# Nanobody substitutions against an HTH LytTR-type domain

The target is an HTH LytTR-type domain-containing protein from Erysipelotrichaceae.

Target sequence: MKIHIELIEDENDEEIIIKTKDITKEVKDIQKFIQNRLKGVKRLVLYKDEEELFVPVEQILFFETSTDGVYAHTKNDAYVVKLRLYELEKELPDSFMRVSKSTIINLSKIMSLQKNITSSSLVRFMNSVKEVYVSRMYYKELKLRLHERSYYE

Starting nanobody, numbered sequentially like the target: DVQLVESGGGLVQPGGSLRLSCAYSGSTSSIETIDWYRQAPGKERELVAGIPIGLYGDADSTNYADSVKGRFTISRDSAKNTVYLQMNSLKPEDTAVYYCNAEVVIARYSEDYWGQGTQVTVSS

Every structure and binding outcome here comes from prediction, with nothing measured experimentally.

## 1. Positions 54 and 107

The first mutant changes the binder's glycine 54 to valine and alanine 107 to valine, and it underperforms the starting sequence in silico. Originally, Gly54 in CDR2 grazes target Lys101, while Ala107 in CDR3 rests against target Glu64 and hydrogen-bonds through its backbone to Ser102. The mutant cannot be placed reliably, so crowding by either branched valine is only a possibility. The start remains the parent sequence.

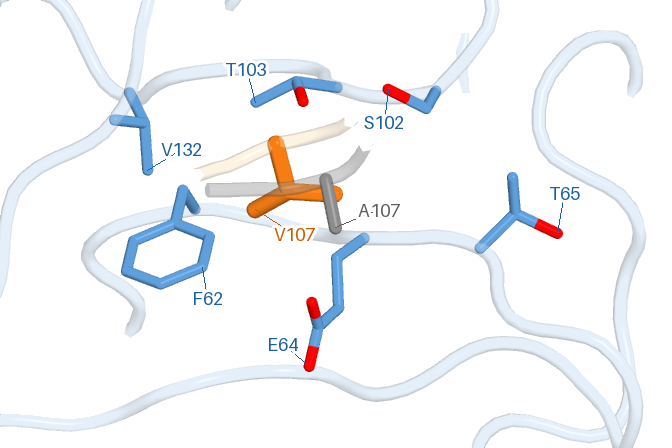
Alanine 107 to valine near target Glu64 and Ser102, with the old side chain gray, the new one orange and target residues blue. These views use one predicted model apiece and draw its polar contacts as dashes; a bond that most other predictions lack is treated as absent in the text.

## 2. Positions 32 and 53

Changing glutamate 32 to threonine and isoleucine 53 to glutamate makes the modelled interaction much weaker. In the parent sequence, Glu32 of CDR1 lies against target Ser100, Lys101 and Ser135 and hydrogen-bonds to the Lys101 backbone. The binder's Ile53 backbone also bonds to Lys101. Both substitutions may disturb the hold on this target loop, but the mutant's placement is too uncertain to tell. Neither is kept.

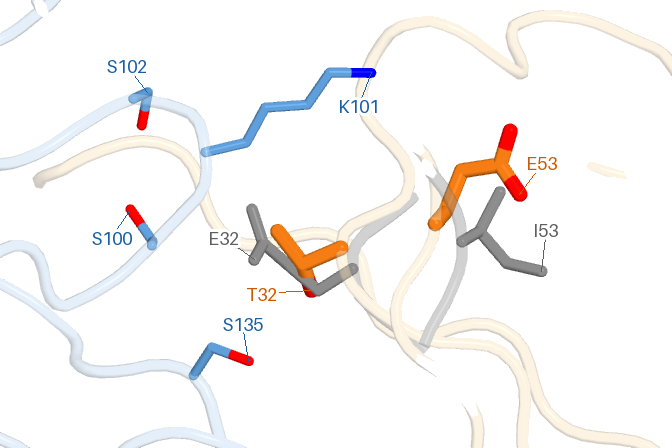
Glutamate 32 to threonine and isoleucine 53 to glutamate, around target Lys101.

## 3. Positions 109 and 110

With tyrosine 109 to serine and serine 110 to alanine, both in CDR3, predicted binding is essentially unchanged. Position 109 only brushes target Tyr133 with either side chain. Ala110 still leans on Tyr133 but, lacking a hydroxyl, loses the hydrogen bond to target Ser120. The binder's Tyr56 also slips off target Met137. These contacts appear dispensable here, and the parent sequence stays.

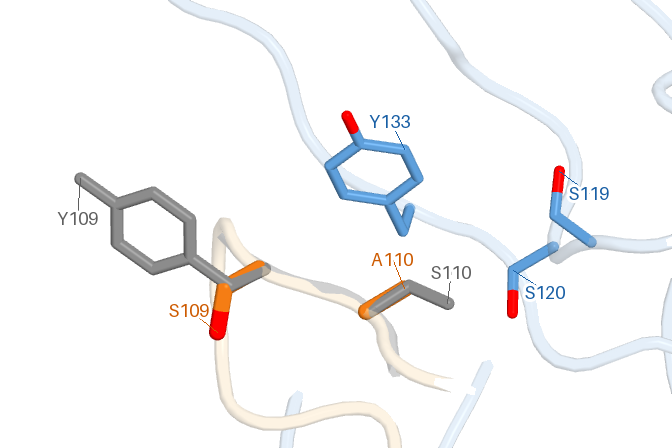
Tyrosine 109 to serine and serine 110 to alanine, beside target Ser120 and Tyr133.

## 4. Positions 31 and 103

Isoleucine 31 to serine, paired with glutamate 103 to arginine, is predicted to weaken binding greatly. The backbone of Ile31 normally bonds to target Lys101. Glu103 in CDR3 hydrogen-bonds to target Ser120, Ser135 and the Arg136 backbone, and forms a salt bridge with Arg136. No dependable complex emerges for the mutant. Repulsion between the arginines is plausible, though Ser31 may contribute, and the pair is dropped.

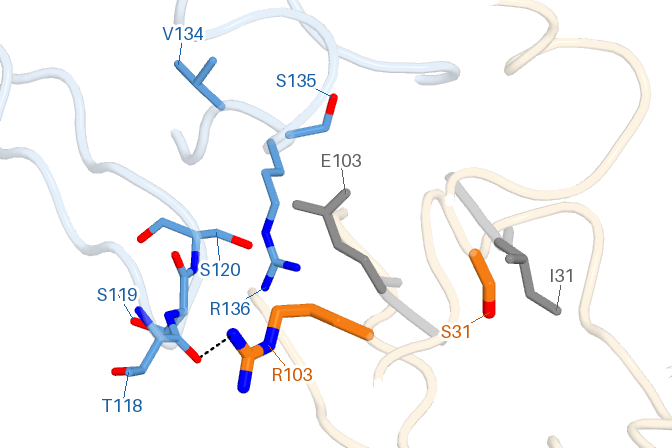
Glutamate 103 to arginine and isoleucine 31 to serine, with target Ser120, Ser135 and Arg136.

## 5. Positions 35 and 106

This mutant carries aspartate 35 to glutamate and isoleucine 106 to threonine, and the modelled interaction gets stronger. The longer Glu35 in CDR1 preserves the salt bridge to target Arg136. Ile106 in CDR3 only skims target Ser102, whereas Thr106 also skims Thr103 and Tyr133. Next door, the binder's Ala107 gains contact with target Val132 and loses its backbone bond to Ser102, while Tyr56 leaves target Met137.

The smaller, polar threonine may let CDR3 settle differently, but either substitution could supply the gain. This mutant becomes the parent sequence.

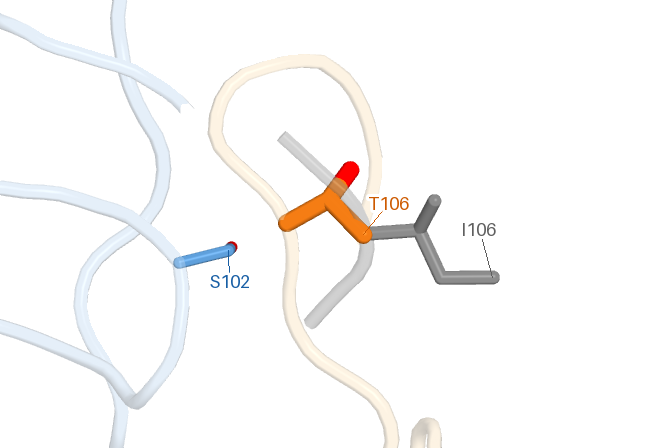
Isoleucine 106 to threonine, next to target Ser102.

## 6. Positions 32 and 109

For glutamate 32 to tyrosine with tyrosine 109 to valine, the predicted effect is strongly negative. The mutant has no trustworthy binding geometry. Position 109 is peripheral and has already tolerated serine, so suspicion falls on Tyr32, whose ring may be unable to reproduce glutamate's bond to the target's Lys101 backbone. The parent sequence is retained.

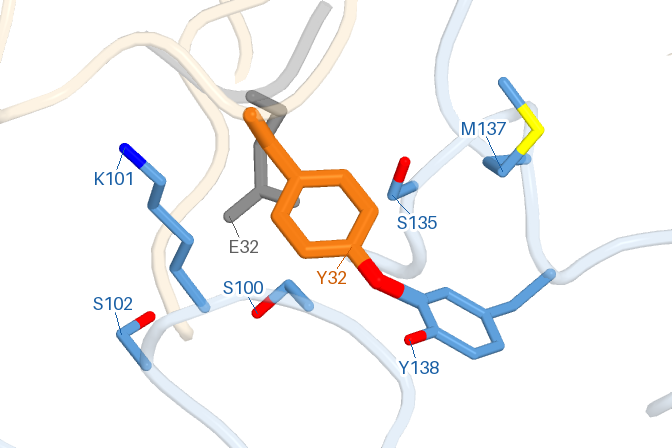
Glutamate 32 to tyrosine, among target Ser100, Lys101 and Ser135.

## 7. Positions 32 and 55

A mutant with glutamate 32 to isoleucine and leucine 55 to arginine underperforms badly in silico. Ile32 still sits against target Ser100, Lys101 and Ser135, but its hydrocarbon side chain cannot hydrogen-bond to the Lys101 backbone. Position 55 in CDR2 makes no lasting contact before or after, and the binder's Tyr37 gains a hydrogen bond to target Arg136. Filling the space at 32 seems insufficient without the polar bond, although Arg55 could act indirectly. Both substitutions are discarded.

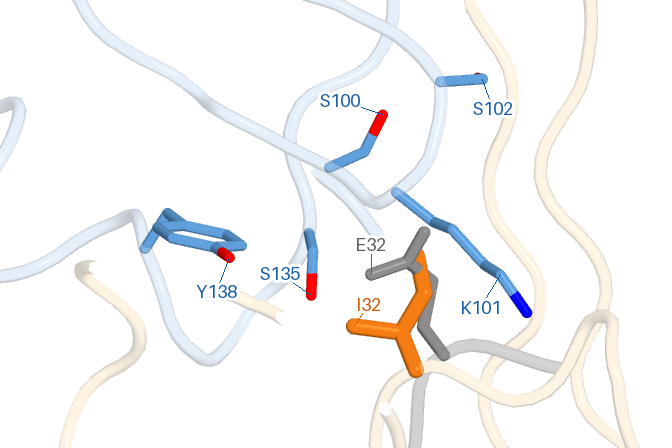
Glutamate 32 to isoleucine, facing target Ser100, Lys101 and Ser135.

## 8. Positions 106 and 112

Reverting threonine 106 to isoleucine while changing aspartate 112 to glycine is predicted to weaken binding. Gly112 in CDR3 has no carboxylate, so the salt bridge from this position to target Arg136 disappears. With Ile106 back, the binder's Ala107 regains its bond to target Ser102 and leaves Val132, suggesting that position 106 steers its neighbor. Either change could explain the decline, and the parent sequence stands.

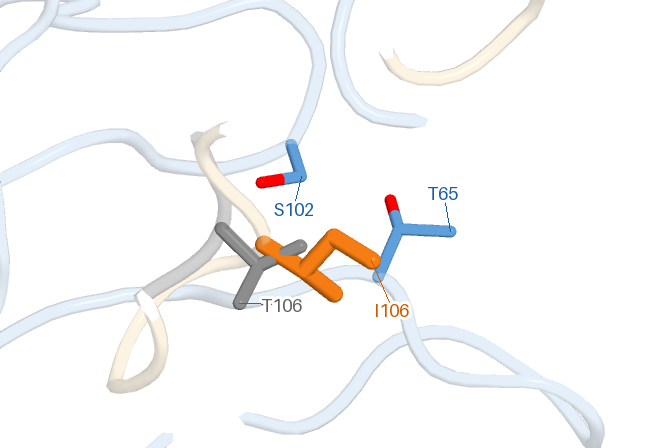
Threonine 106 to isoleucine, near target Thr65 and Ser102.

## 9. Positions 33 and 109

Threonine 33 to leucine, together with tyrosine 109 to serine, outperforms the parent sequence in silico. In CDR1, a faint contact from Thr33 to target Ser135 gives way to faint contacts from Leu33 to Arg136 and Met137. Ser109 just reaches target Tyr133, as the tyrosine does. Such marginal contacts do not explain the improvement. Both substitutions enter the parent sequence.

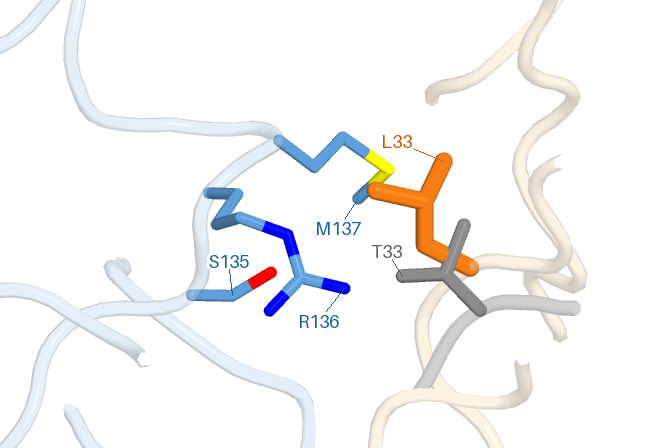
Threonine 33 to leucine, alongside target Ser135, Arg136 and Met137.

## 10. Positions 32 and 108

When glutamate 32 to arginine joins arginine 108 to serine, the modelled interaction gets far weaker. Arg32 touches target Lys101 but loses the hydrogen bond and the contacts with Ser100 and Ser135. The binder's Ile31 and Ile53 also lose their backbone bonds to Lys101, perhaps because arginine repels that lysine. In CDR3, Ser108 forfeits the salt bridge to target Glu64. With both regions disrupted, the cost cannot be apportioned, and neither substitution is adopted.

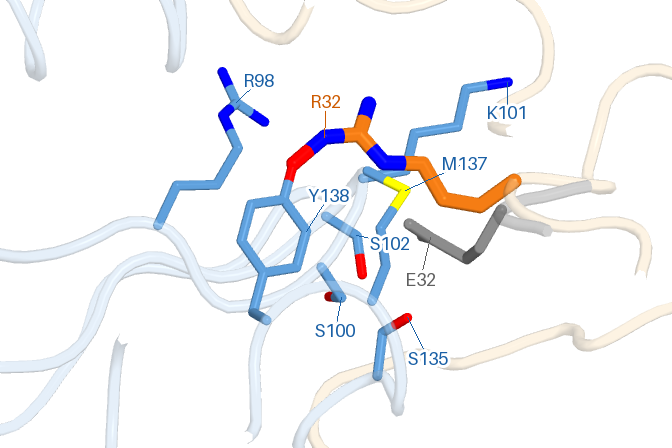
Glutamate 32 to arginine, by target Ser100, Lys101 and Ser135.

## 11. Positions 33 and 34

The predicted effect of leucine 33 to glycine plus isoleucine 34 to valine is positive. Gly33 retains only a glancing contact with target Met137, and position 34 has no consistent target contact with either residue. Nearby, the binder's Glu35 now nestles against target Arg136 and Met137. Trimming CDR1 may let it approach more closely, though leucine at 33 also belongs to an improved mutant, so no simple size rule follows. This mutant is the new parent sequence.

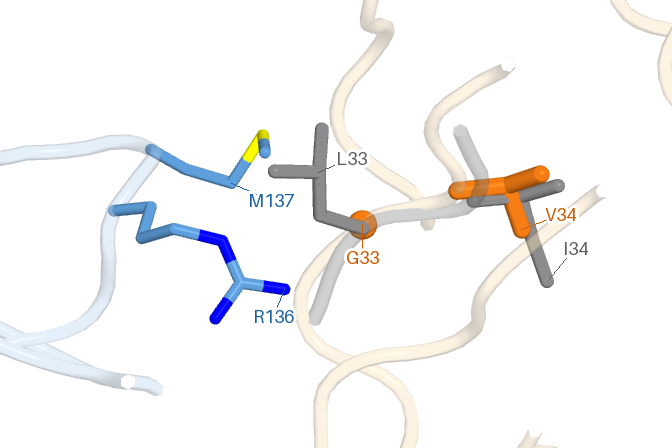
Leucine 33 to glycine and isoleucine 34 to valine, near target Arg136 and Met137.

## 12. Positions 103 and 108

Glutamate 103 to leucine and arginine 108 to asparagine together are predicted to weaken binding sharply. Leu103 stays against target Ser135 and Arg136 but supplies neither glutamate's hydrogen bonds nor its salt bridge. Neutral Asn108 loses the salt bridge to target Glu64, and the binder's Pro52 parts from target Met137. The lost charge pairing is a likely cause. The parent sequence carries on.

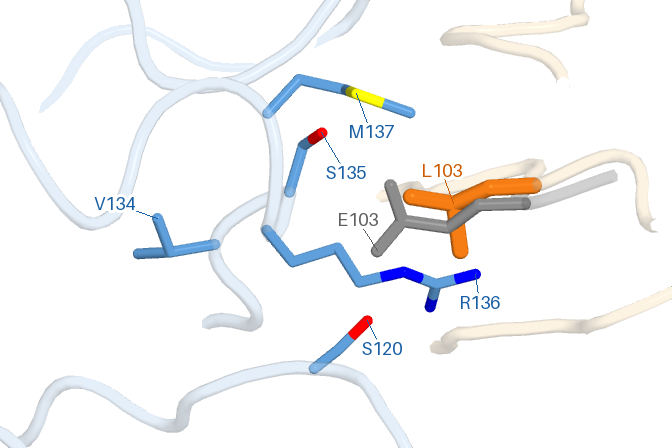
Glutamate 103 to leucine, with target Ser120, Ser135 and Arg136.

## 13. Positions 31 and 105

Combining isoleucine 31 to aspartate with valine 105 to asparagine gives a much weaker modelled interaction. In the parent sequence, Val105 of CDR3 fits against target Ser100, Tyr133 and Ser135, with a backbone bond to Ser102. Polar asparagine may suit that spot poorly, or Asp31 may unsettle the backbone bond to target Lys101. The mutant's position is too doubtful to distinguish these ideas, and it is set aside.

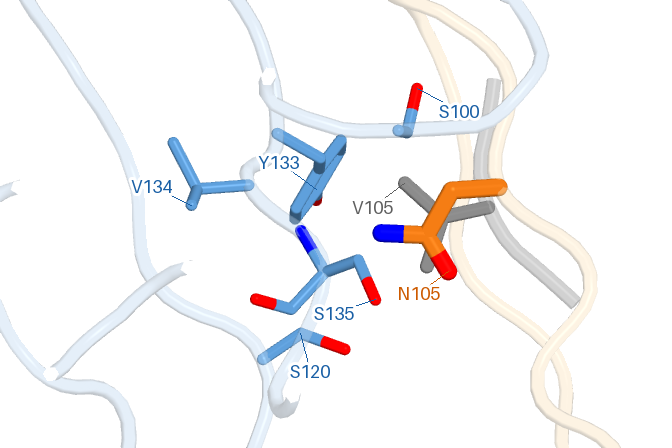
Valine 105 to asparagine, amid target Ser100, Tyr133 and Ser135.

## 14. Positions 107 and 112

With alanine 107 to serine and aspartate 112 to glutamate, the mutant underperforms in silico. Ser107 adds a hydrogen bond to target Glu64 and keeps both the Val132 contact and the backbone pairing with Tyr133, but loses the backbone bond that Ala107 by now makes to target Thr103. Glu112 preserves the salt bridge to target Arg136 and adds contact with Ser119. The extra contacts bring no net benefit, perhaps because the larger side chains shift CDR3. The parent sequence is unchanged.

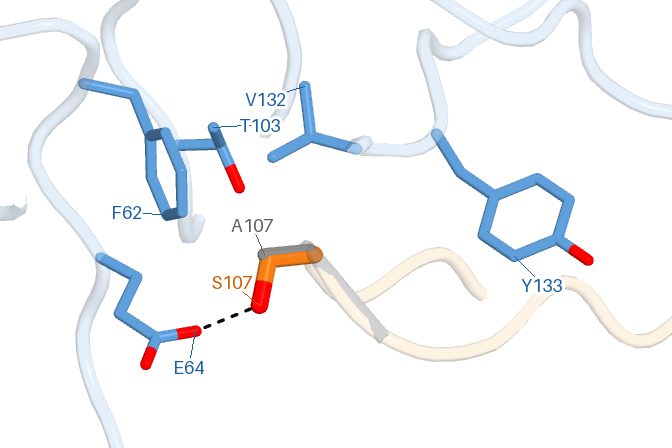
Alanine 107 to serine, near target Glu64, Thr103, Val132 and Tyr133.

## 15. Positions 56 and 103

For tyrosine 56 to phenylalanine with glutamate 103 to tyrosine, the predicted effect is heavily negative. Phe56 in CDR2 gives up light contacts with target Tyr86 and Tyr138. Tyr103 lies against target Arg136 without glutamate's salt bridge or hydrogen bonds, and the binder's Glu35 loses contact with target Met137. Position 103 is the likelier cause, since mutants with arginine or leucine there also fare poorly. Neither substitution is kept.

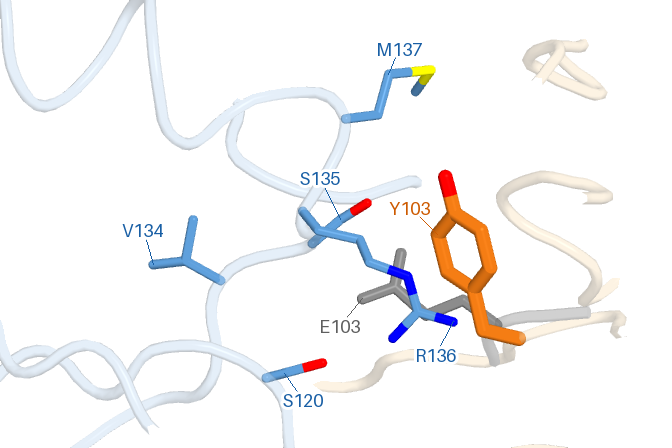
Glutamate 103 to tyrosine, opposite target Ser120, Ser135 and Arg136.

## What the predictions favor

The best design is mutant 11, predicted to bind far more strongly than the start, with a confidently modelled interface. It differs by threonine 33 to glycine, isoleucine 34 to valine, aspartate 35 to glutamate, isoleucine 106 to threonine and tyrosine 109 to serine.

Final sequence: DVQLVESGGGLVQPGGSLRLSCAYSGSTSSIEGVEWYRQAPGKERELVAGIPIGLYGDADSTNYADSVKGRFTISRDSAKNTVYLQMNSLKPEDTAVYYCNAEVVTARSSEDYWGQGTQVTVSS

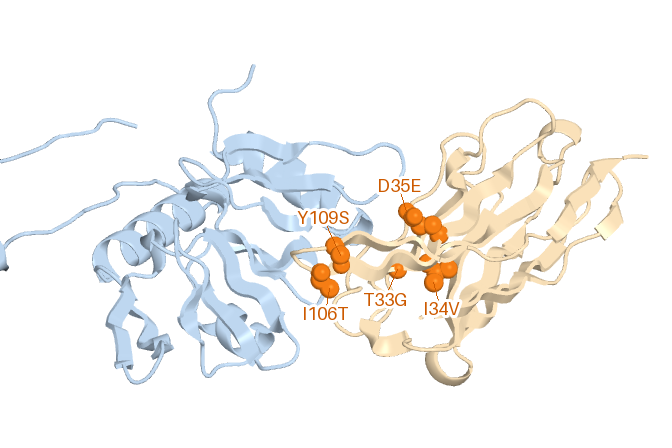
The final complex, with the target pale blue, the binder pale orange and side chains that differ from the start as orange spheres.

Because substitutions come in pairs, preferences at single positions are inferences. Above all, the predictions favor glutamate at binder positions 32 and 103. Glu32 holds the target's Lys101 loop, supported by the backbones of binder residues 29, 31 and 53. Glu103 engages target Ser120, Ser135 and Arg136, and the binder's Glu35, Asp112 and Asn101 complete a largely acidic setting for that arginine.

Along CDR3, the models favor a compact, nonpolar valine at 105, threonine at 106, alanine at 107 beside the target's Val132 and Tyr133 strand, and a positive Arg108 opposite target Glu64. Binder positions 33, 34, 109 and 110 appear more adaptable.

Avoid replacing Glu32 or Glu103, whether with basic, aliphatic or aromatic side chains, removing the charge at 108 or 112, enlarging Ala107, or making position 105 polar. Every mutant containing one of these changes has weaker predicted binding.